# Editing a minibinder against an Aerococcus OsmC family peroxiredoxin

An arginine at the end of a helix stood out in the site on this target, an OsmC family peroxiredoxin from Aerococcus. Arginine offers a binder both a hydrocarbon stem to lean against and a positive tip to pair with, and the 64-residue starting design met this one with nonpolar and acidic side chains.

Target sequence: MTKMHVQAEVLENLHLKLSVDGHDYELDHDLPDSDYQPQATSPAGALLIGLAGCKLMLAQSYLRSRKLEGVTVSLDLEANLGRDDQKHRNLLADVKLNIDGDLTDKQRKNLQRYVDSQCAVEQIILSDSNRIQTHYQFN

Starting binder sequence: NRYMLLLRMYRQIKSYLNQGKLADARDLLKDAMMIVAADPQPELIKVLDKAEDAVYEYEDKNPK

Computed backbone of the complex, before any changes:
């Protein structure tokens, strides 16, 4: 079990600074009826970054563990966040891992099995075991 | 020593599989993969291959 801590505060409007385990990040959002250009990705974008990062890191670690130095991997992800026919929010994502270089048939199969079976972020997104609680302190 | 660590992890993976604990075996395989990715010495790669084969053979014999 891994415990993680996030601290966050507002810089201005919807522009945030965050710290996760000693690493600083920013999130932002467009504004209705404004020409404001967001200076960082949105919360939805950050979710997709986590999903893409998990899959890409797994593929990269597989390649490095086999010392496949001439093989490179990159990822493209397209997603729609909306609602299904029952008005439940959903995520429809198409993920493409681009693997350039020579792999044996066994390596191609094992890379796919490794990524598909080990992506914790995808498993969390699809899980029924989640619990999120929000507490409000008014001063 | 990293080689001895990986051998212990391989044996533990097999132990999890003998108990039907596929999720625990997969978690430990992921740790082993990251260790070897950081320093892919031939003897470590061989142990990792055995661990990976064990997990995938179990999956093939126990499909959902």
């Amino acid at each position: 079990m891994t415990k993680m801590h996030v601290q966050a505060e507002v810089l201005e409007n919807l522009h945030l600074k965050l710290s996760v385990d000693g690493h600083d990040y920013e999130l932002d959002h467009d504004l209705p009826d404004s020409d404001y250009q967001p200076q960082a990705t949105s919360p939805a974008g950050a979710l997709l970054i986590g999903l893409a990062g998990c899959k890409l890191m797994l593929a990269q670690s597989y390649l490095r563990s086999r010392k496949l130095e001439g093989v490179t991997v990159s990822l493209d992800l397209e997603a729609n966040l909306g609602r299904d026919d029952q008005k439940h929010r959903n995520l429809l994502a198409d993920v493409k891992l681009n693997i350039d270089g020579d792999l044996t048939d066994k390596q191609r199969k094992n890379l796919q099995r490794y990524v598909d079976s080990q992506c914790a972020v995808e498993q969390i997104i699809l899980s029924d075991s989640n619990r999120i609680q929000t507490h409000y302190q008014f001063n | 020593n990293r080689y001895m660590l990986l051998l212990r992890m391989y044996r533990q993976i097999k132990s999890y599989l003998n108990q039907g604990k596929l999720a625990d075996a997969r978690d430990l395989l992921k740790d082993a993969m990251m260790i070897v990715a950081a320093d892919p010495q031939p003897e470590l790669i061989k142990v990792l291959d055995k661990a990976e084969d064990a997990v995938y053979e179990y999956e093939d014999k126990n499909p959902k």

That arginine, target R66, faced I45, L48, D49 and E52 on the binder's third helix, which continued past target K106, N110 and R113. The binder's second helix lay across target L58, S61, Y62, R64, S65, Y114, S117 and Q118.

All structures and binding outcomes here are computed estimates, and none was measured. Each variant was made from the current lead, the best design up to that point, and compared with it.

## D60L

D60L was predicted to bind more weakly than the starting design. On the binder's third helix, D60 had formed a salt bridge with target R113. Leucine cannot supply that charge, which may explain the decline, although its own placement was uncertain.

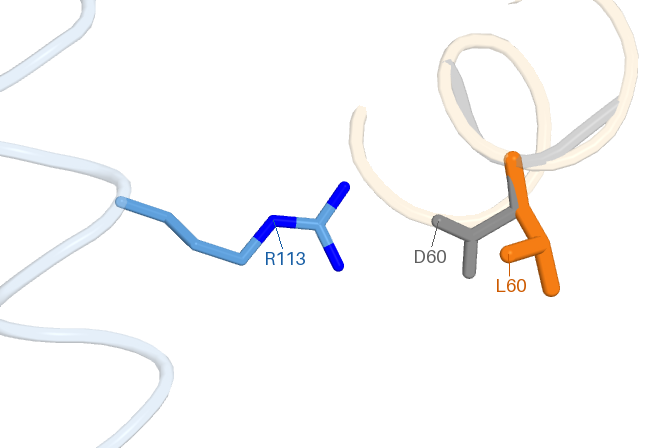
D60L is laid onto the earlier design's pose beside target R113, with the old side chain gray, the new one orange and the target blue. These views use one predicted model apiece and draw its polar contacts as dashes; the text follows the consensus of the predictions, so the two can differ.

## I45N

Predicted affinity fell with I45N. The binder's third-helix isoleucine had rested against target R66, whereas asparagine only grazed target S65 and R66. Binder A38 and P40 gained contacts with target R64, but these apparently did not make up for the lost nonpolar packing.

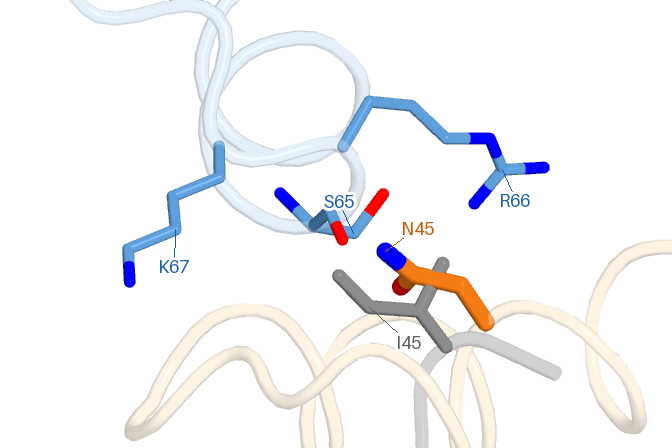
I45N is shown with target S65, R66 and K67.

## A37L

A37L made a poorer predicted binder. Both side chains lay against target S61, R64 and S65 from the binder's second helix, but only alanine allowed a backbone hydrogen bond to R64. Binder M33 gained contact with target R66 while binder K30 lost target L58, suggesting that the extra bulk shifted the helix.

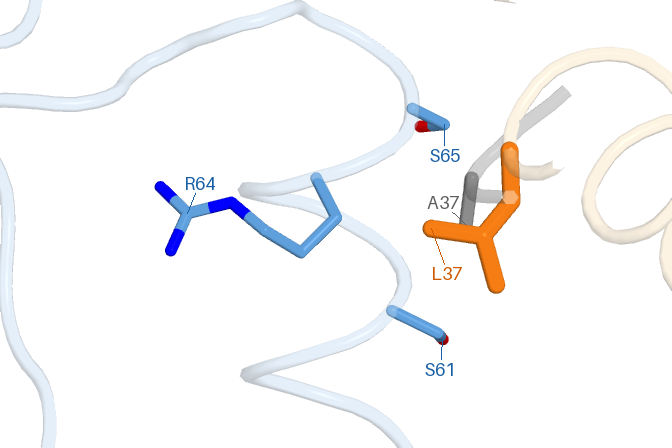
A37L is shown with target S61, R64 and S65.

## R26E

R26E scored far below the current lead, still the starting design. On the binder's second helix, R26 had leaned on target S117 and made a backbone hydrogen bond to target Q118. Glutamate could not be placed reliably, so its shorter reach and reversed charge remained only possible causes.

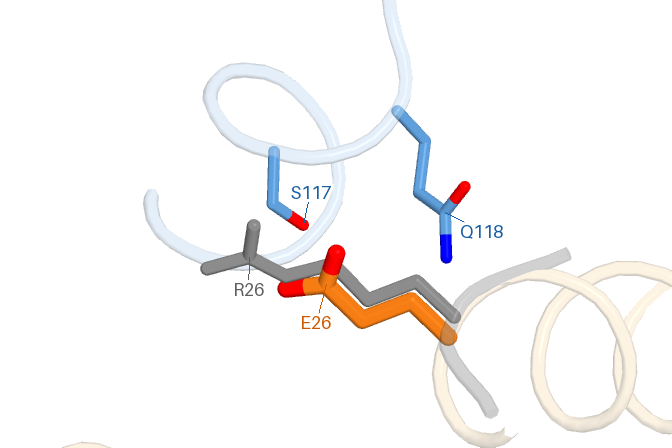
R26E appears beside target S117 and Q118.

## L29Y

L29Y was predicted to bind more tightly and became the current lead. Leucine at this second-helix position had only brushed target Q118. Tyrosine settled against target Y114, and binder E52 gained a hydrogen bond to target N110. The larger aromatic side chain probably reached a surface that leucine had left unused.

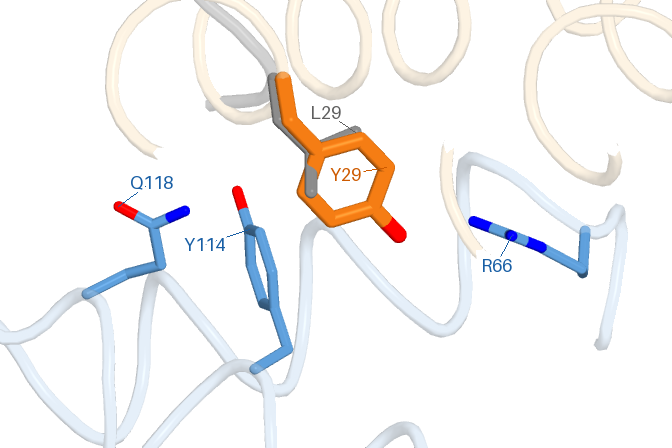
L29Y is shown with target R66, Y114 and Q118.

## A38G

A38G left predicted affinity about the same and was not kept at this step. Alanine and glycine each made only glancing contact with target R64, so the methyl group on the binder's second helix seemed to contribute little.

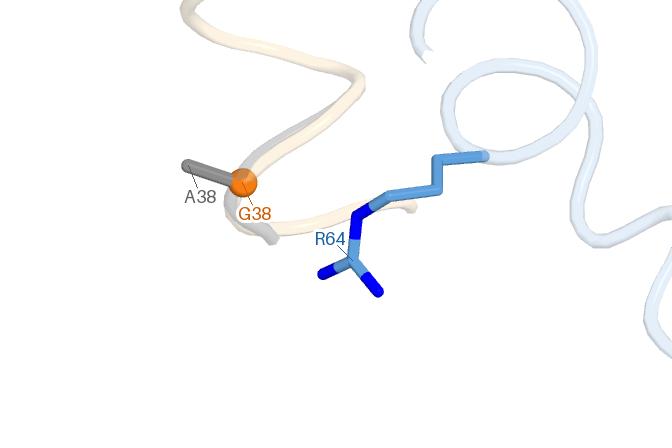
A38G appears beside target R64.

## M33V+A38G+D49E

Predicted affinity rose with M33V+A38G+D49E, and all three edits joined L29Y in the current lead. Binder M33 had contacted target Y62 and Y114, while the shorter valine sat against target S61 and Y114. Binder position 38 stayed marginal. Binder D49 had formed a salt bridge with target R66, but E49 found no lasting partner.

New hydrogen bonds linked binder Y29 to target R66 and binder E52 to target Y62. A compact residue at 33 may have made room for them, or the edit at 49 may have freed the arginine. Neither edit was tested alone, so the gain belonged to the combination.

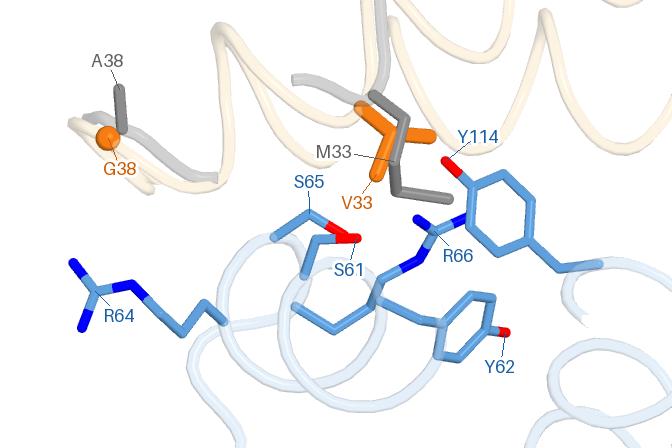
M33V and A38G are shown with target S61, Y62, R64, S65, R66 and Y114.

## K30E+A37E+Y56F

K30E+A37E+Y56F was a much poorer predicted binder. Binder K30 had lain against target L58 and Q118 and hydrogen-bonded to the Q118 backbone. Glutamate still bonded to Q118 but lost that backbone link and L58. Binder F56, lacking tyrosine's hydroxyl, lost the bond to the backbone of target Y114.

Binder E37 gained a hydrogen bond to target S61 and a salt bridge with target R64, but gave up its backbone bond to R64. The new polar contacts seemingly could not offset the combined losses.

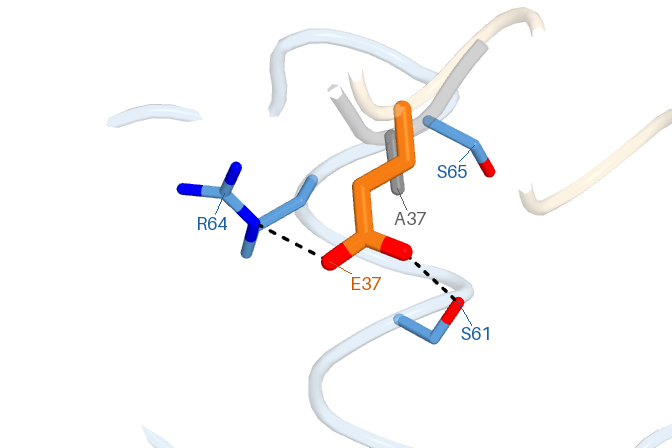
A37E is shown with target S61, R64 and S65.

## K30A+A37L+L48F

With K30A+A37L+L48F, predicted affinity fell sharply. The edits removed the binder lysine that reached target L58 and Q118, repeated the unfavorable leucine at 37, and enlarged a side chain beside target R66. None of the new residues had a dependable modelled position, so their contacts could not explain the result.

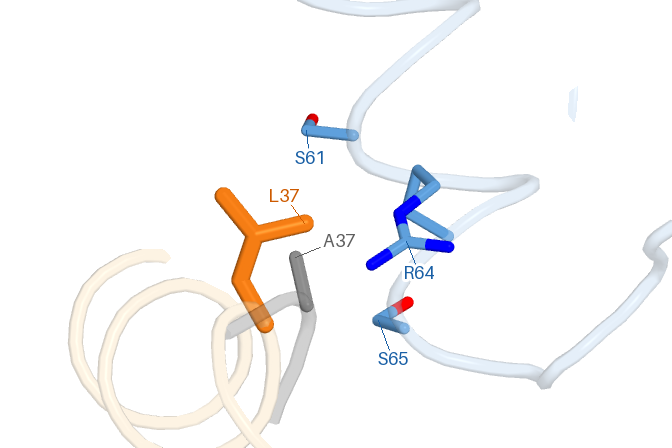
A37L appears with target S61, R64 and S65.

## K61A

K61A scored about level with the current lead and was not carried forward. Neither lysine nor alanine at this position on the binder's third helix held a contact with the target, consistent with a place outside the interface.

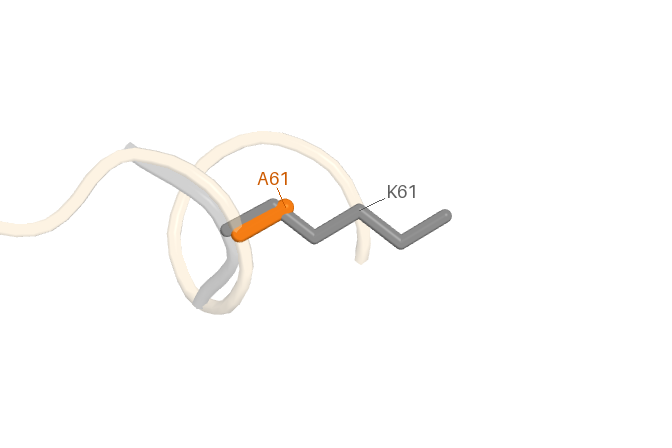
K61A is shown with no target residue near enough to draw.

## P40W

P40W was predicted to bind far more weakly. Proline, in the loop between the binder's second and third helices, had rested on target K67. Tryptophan kept that contact and added packing against target S65 and a hydrogen bond to its backbone. These contacts did not explain the loss, though proline's rigid ring may have helped shape the turn.

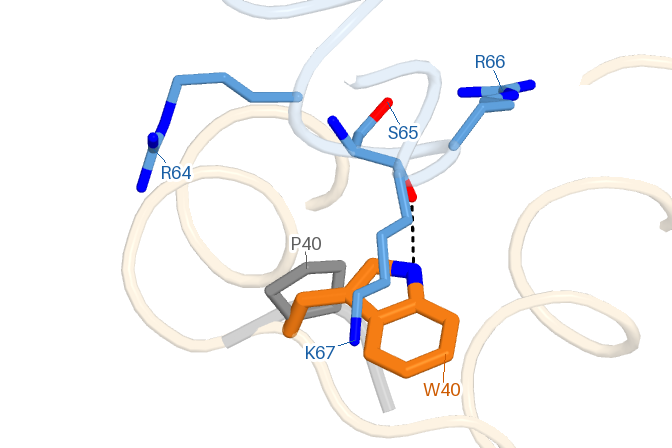
P40W is shown with target R64, S65, R66 and K67.

## L6I+Q19K+A23E

Predicted affinity was essentially unchanged by L6I+Q19K+A23E, and the current lead stayed. Binder positions 6 and 19 lay on the first helix and 23 on the second. None engaged the target consistently before or after, which probably explains why even changes of charge were tolerated.

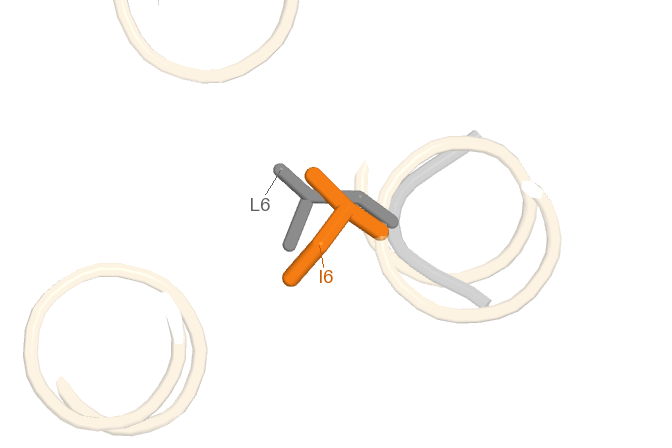
L6I is shown with no target residue within drawing range.

## R26Y+Y29L+V33M

R26Y+Y29L+V33M scored far below the current lead. Binder Y26 preserved the contacts with target S117 and Q118, but restoring L29 removed the links to target R66 and Y114. Binder M33 lay against target Y62, S65 and Y114.

Although binder E49 gained a salt bridge with target R66, binder K30 lost target L58, binder E52 lost its bond to target Y62, and binder Y56 lost its backbone bond to target R113. The pattern suggested that Y29 and V33 worked together, though R26Y may have shared the blame.

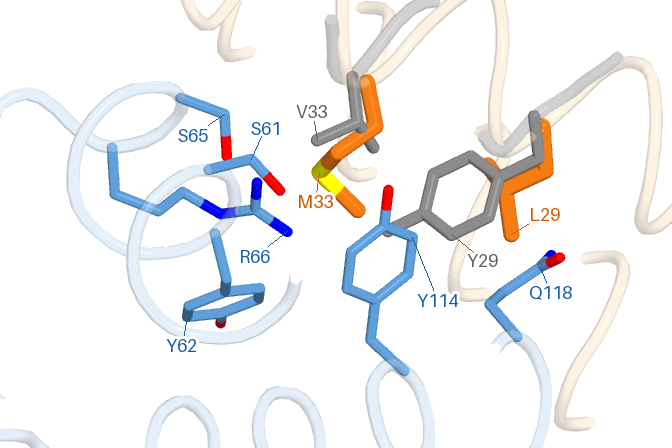
V33M and Y29L are shown with target S61, Y62, S65, R66, Y114 and Q118.

## V33E+L48Q+Y56H

V33E+L48Q+Y56H was predicted to bind much more weakly. Binder E33 made hydrogen bonds to target S61, S65, Y114 and the Y62 backbone. However, binder Q48 scarcely reached target R66, where leucine had packed, and binder Y29 lost its bond to that arginine. Binder H56 stayed against target N110 and R113 without tyrosine's hydrogen bonds. Burying a charge costs favorable interactions with water, and that cost at 33 may have added to these losses.

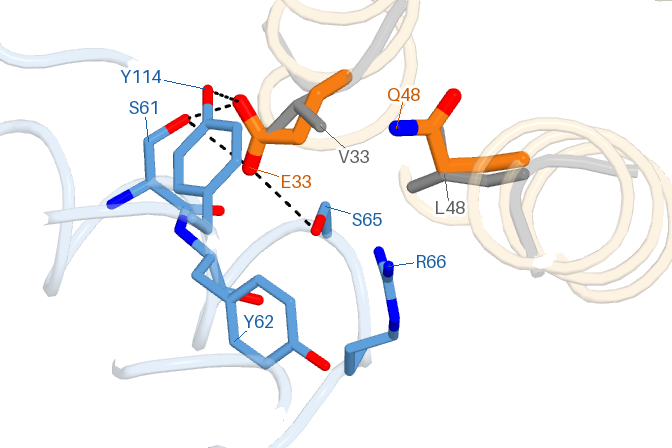
V33E and L48Q are shown with target S61, Y62, S65, R66 and Y114.

## R26Y+V33D+Y56Q

R26Y+V33D+Y56Q was a poorer predicted binder. Binder Y26 kept arginine's contacts, while binder D33 hydrogen-bonded to target S61, S65 and Y114 and formed a salt bridge with target R66. Binder Q56 bonded to target R113 but lost the ring's packing and the link to the target Y114 backbone.

Binder L48 and E52 gained packing against target S65 and Y62 respectively, though E52 lost its bond to target N110. Added polar contacts again came without a net gain, but no single edit could be blamed.

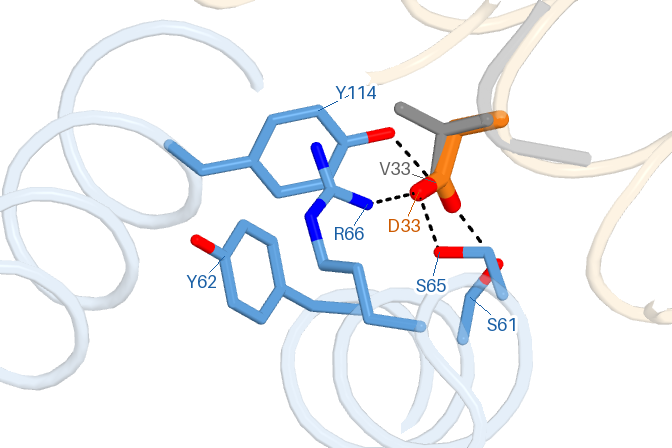
V33D is shown with target S61, Y62, S65, R66 and Y114.

## D60Y

Predicted affinity fell with D60Y. The binder's salt bridge to target R113 disappeared, and tyrosine established nothing lasting in its place. Together with D60L, this suggested that negative charge mattered more here than a larger surface.

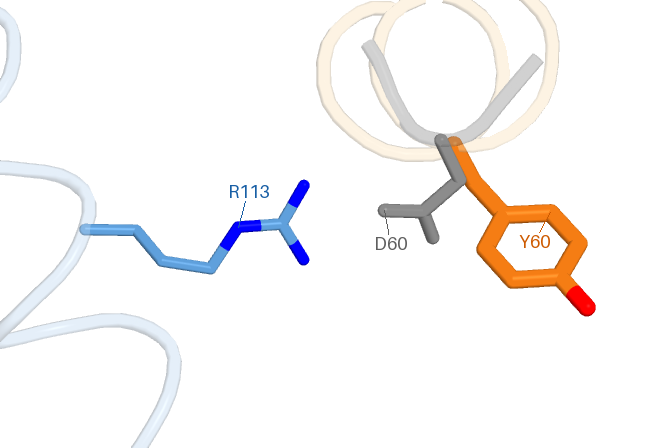
D60Y appears beside target R113.

## R26Q+V33Q+E52W

R26Q+V33Q+E52W scored far below the current lead. Binder E52 had paired with target R66 and hydrogen-bonded to target Y62 and N110, a role that bulky, uncharged tryptophan is unlikely to fill. All three new residues were placed too uncertainly to interpret, so the glutamines may also have contributed.

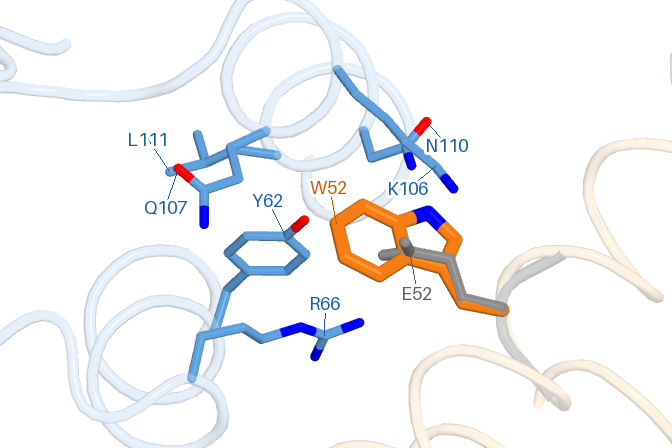
E52W is laid onto the earlier design's pose with target Y62, R66, K106, Q107, N110 and L111.

## K30L+A37T+L48W

K30L+A37T+L48W made a far poorer predicted binder, with no reliable geometry for the edited residues. On chemical grounds, leucine could not replace the binder lysine's hydrogen bond to target Q118. Branched threonine might have crowded target S61, R64 and S65, and tryptophan might have crowded target R66.

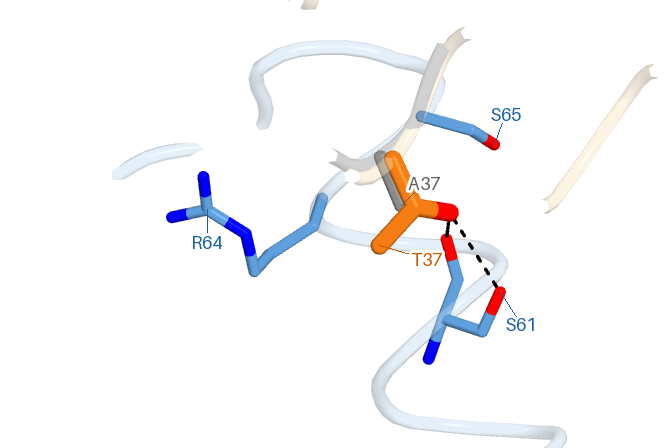
A37T is shown with target S61, R64 and S65.

## N1D

N1D made no appreciable difference to predicted affinity and was not kept. The binder's first residue lay in a loop and had no persistent target contact as either asparagine or aspartate.

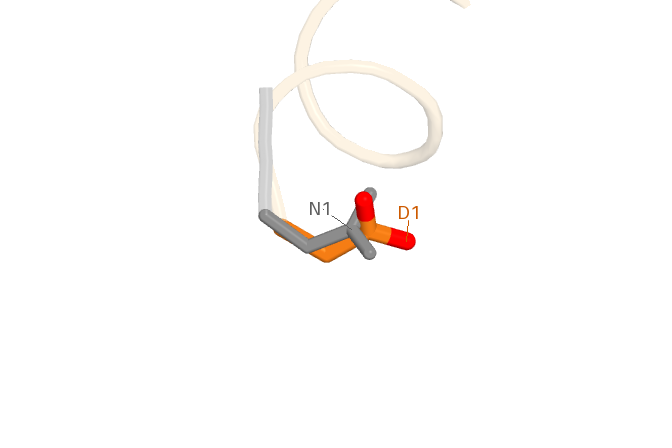
N1D is shown with no target residue close enough to include.

## L29Y+M33V+A38G+D49E

The best design overall carried L29Y+M33V+A38G+D49E. It was predicted to bind far more tightly than the starting design, and its interface was modelled with confidence.

Final binder sequence: NRYMLLLRMYRQIKSYLNQGKLADARDLYKDAVMIVAGDPQPELIKVLEKAEDAVYEYEDKNPK

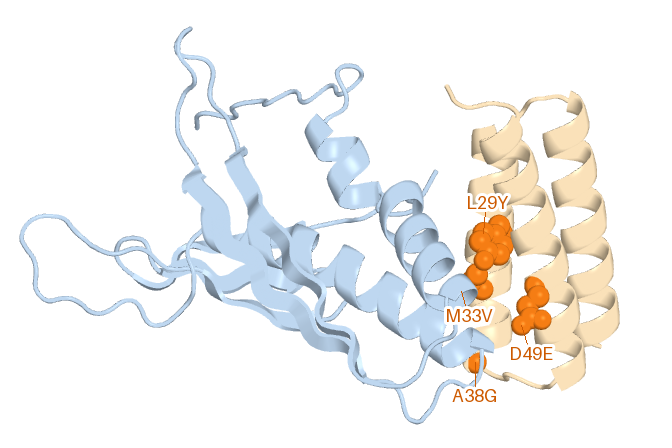
The final complex is shown with the target pale blue, the binder pale orange and the side chains that differ from the start as orange spheres.

## What the predictions favored

On the binder's second helix, the predictions favored tyrosine at 29, with its ring against target Y114 and its hydroxyl available to target R66. Compact valine at 33 accompanied it well, although that evidence came from combined edits. Binder R26 and K30 supplied long side chains near target S117 and Q118, small A37 fitted against target S61, R64 and S65, and proline suited loop position 40.

On the third helix, the preferred design met target R66 with aliphatic I45 and L48 and acidic E52. Binder Y56 offered a ring to target N110 and R113 and a hydroxyl to the target Y114 backbone. Binder D60 paired with target R113. The salt bridges from binder D53 to target K106 and binder E59 to target R113 persisted but were never tested.

The predictions disfavored reversing the charge at binder position 26, adding bulk at 37 or 40, making 45 polar and removing the acid at 60. Combinations that put polar residues at 33 or replaced K30, L48, E52 or Y56 also fared poorly, even when they added hydrogen bonds, while edits away from the interface changed little.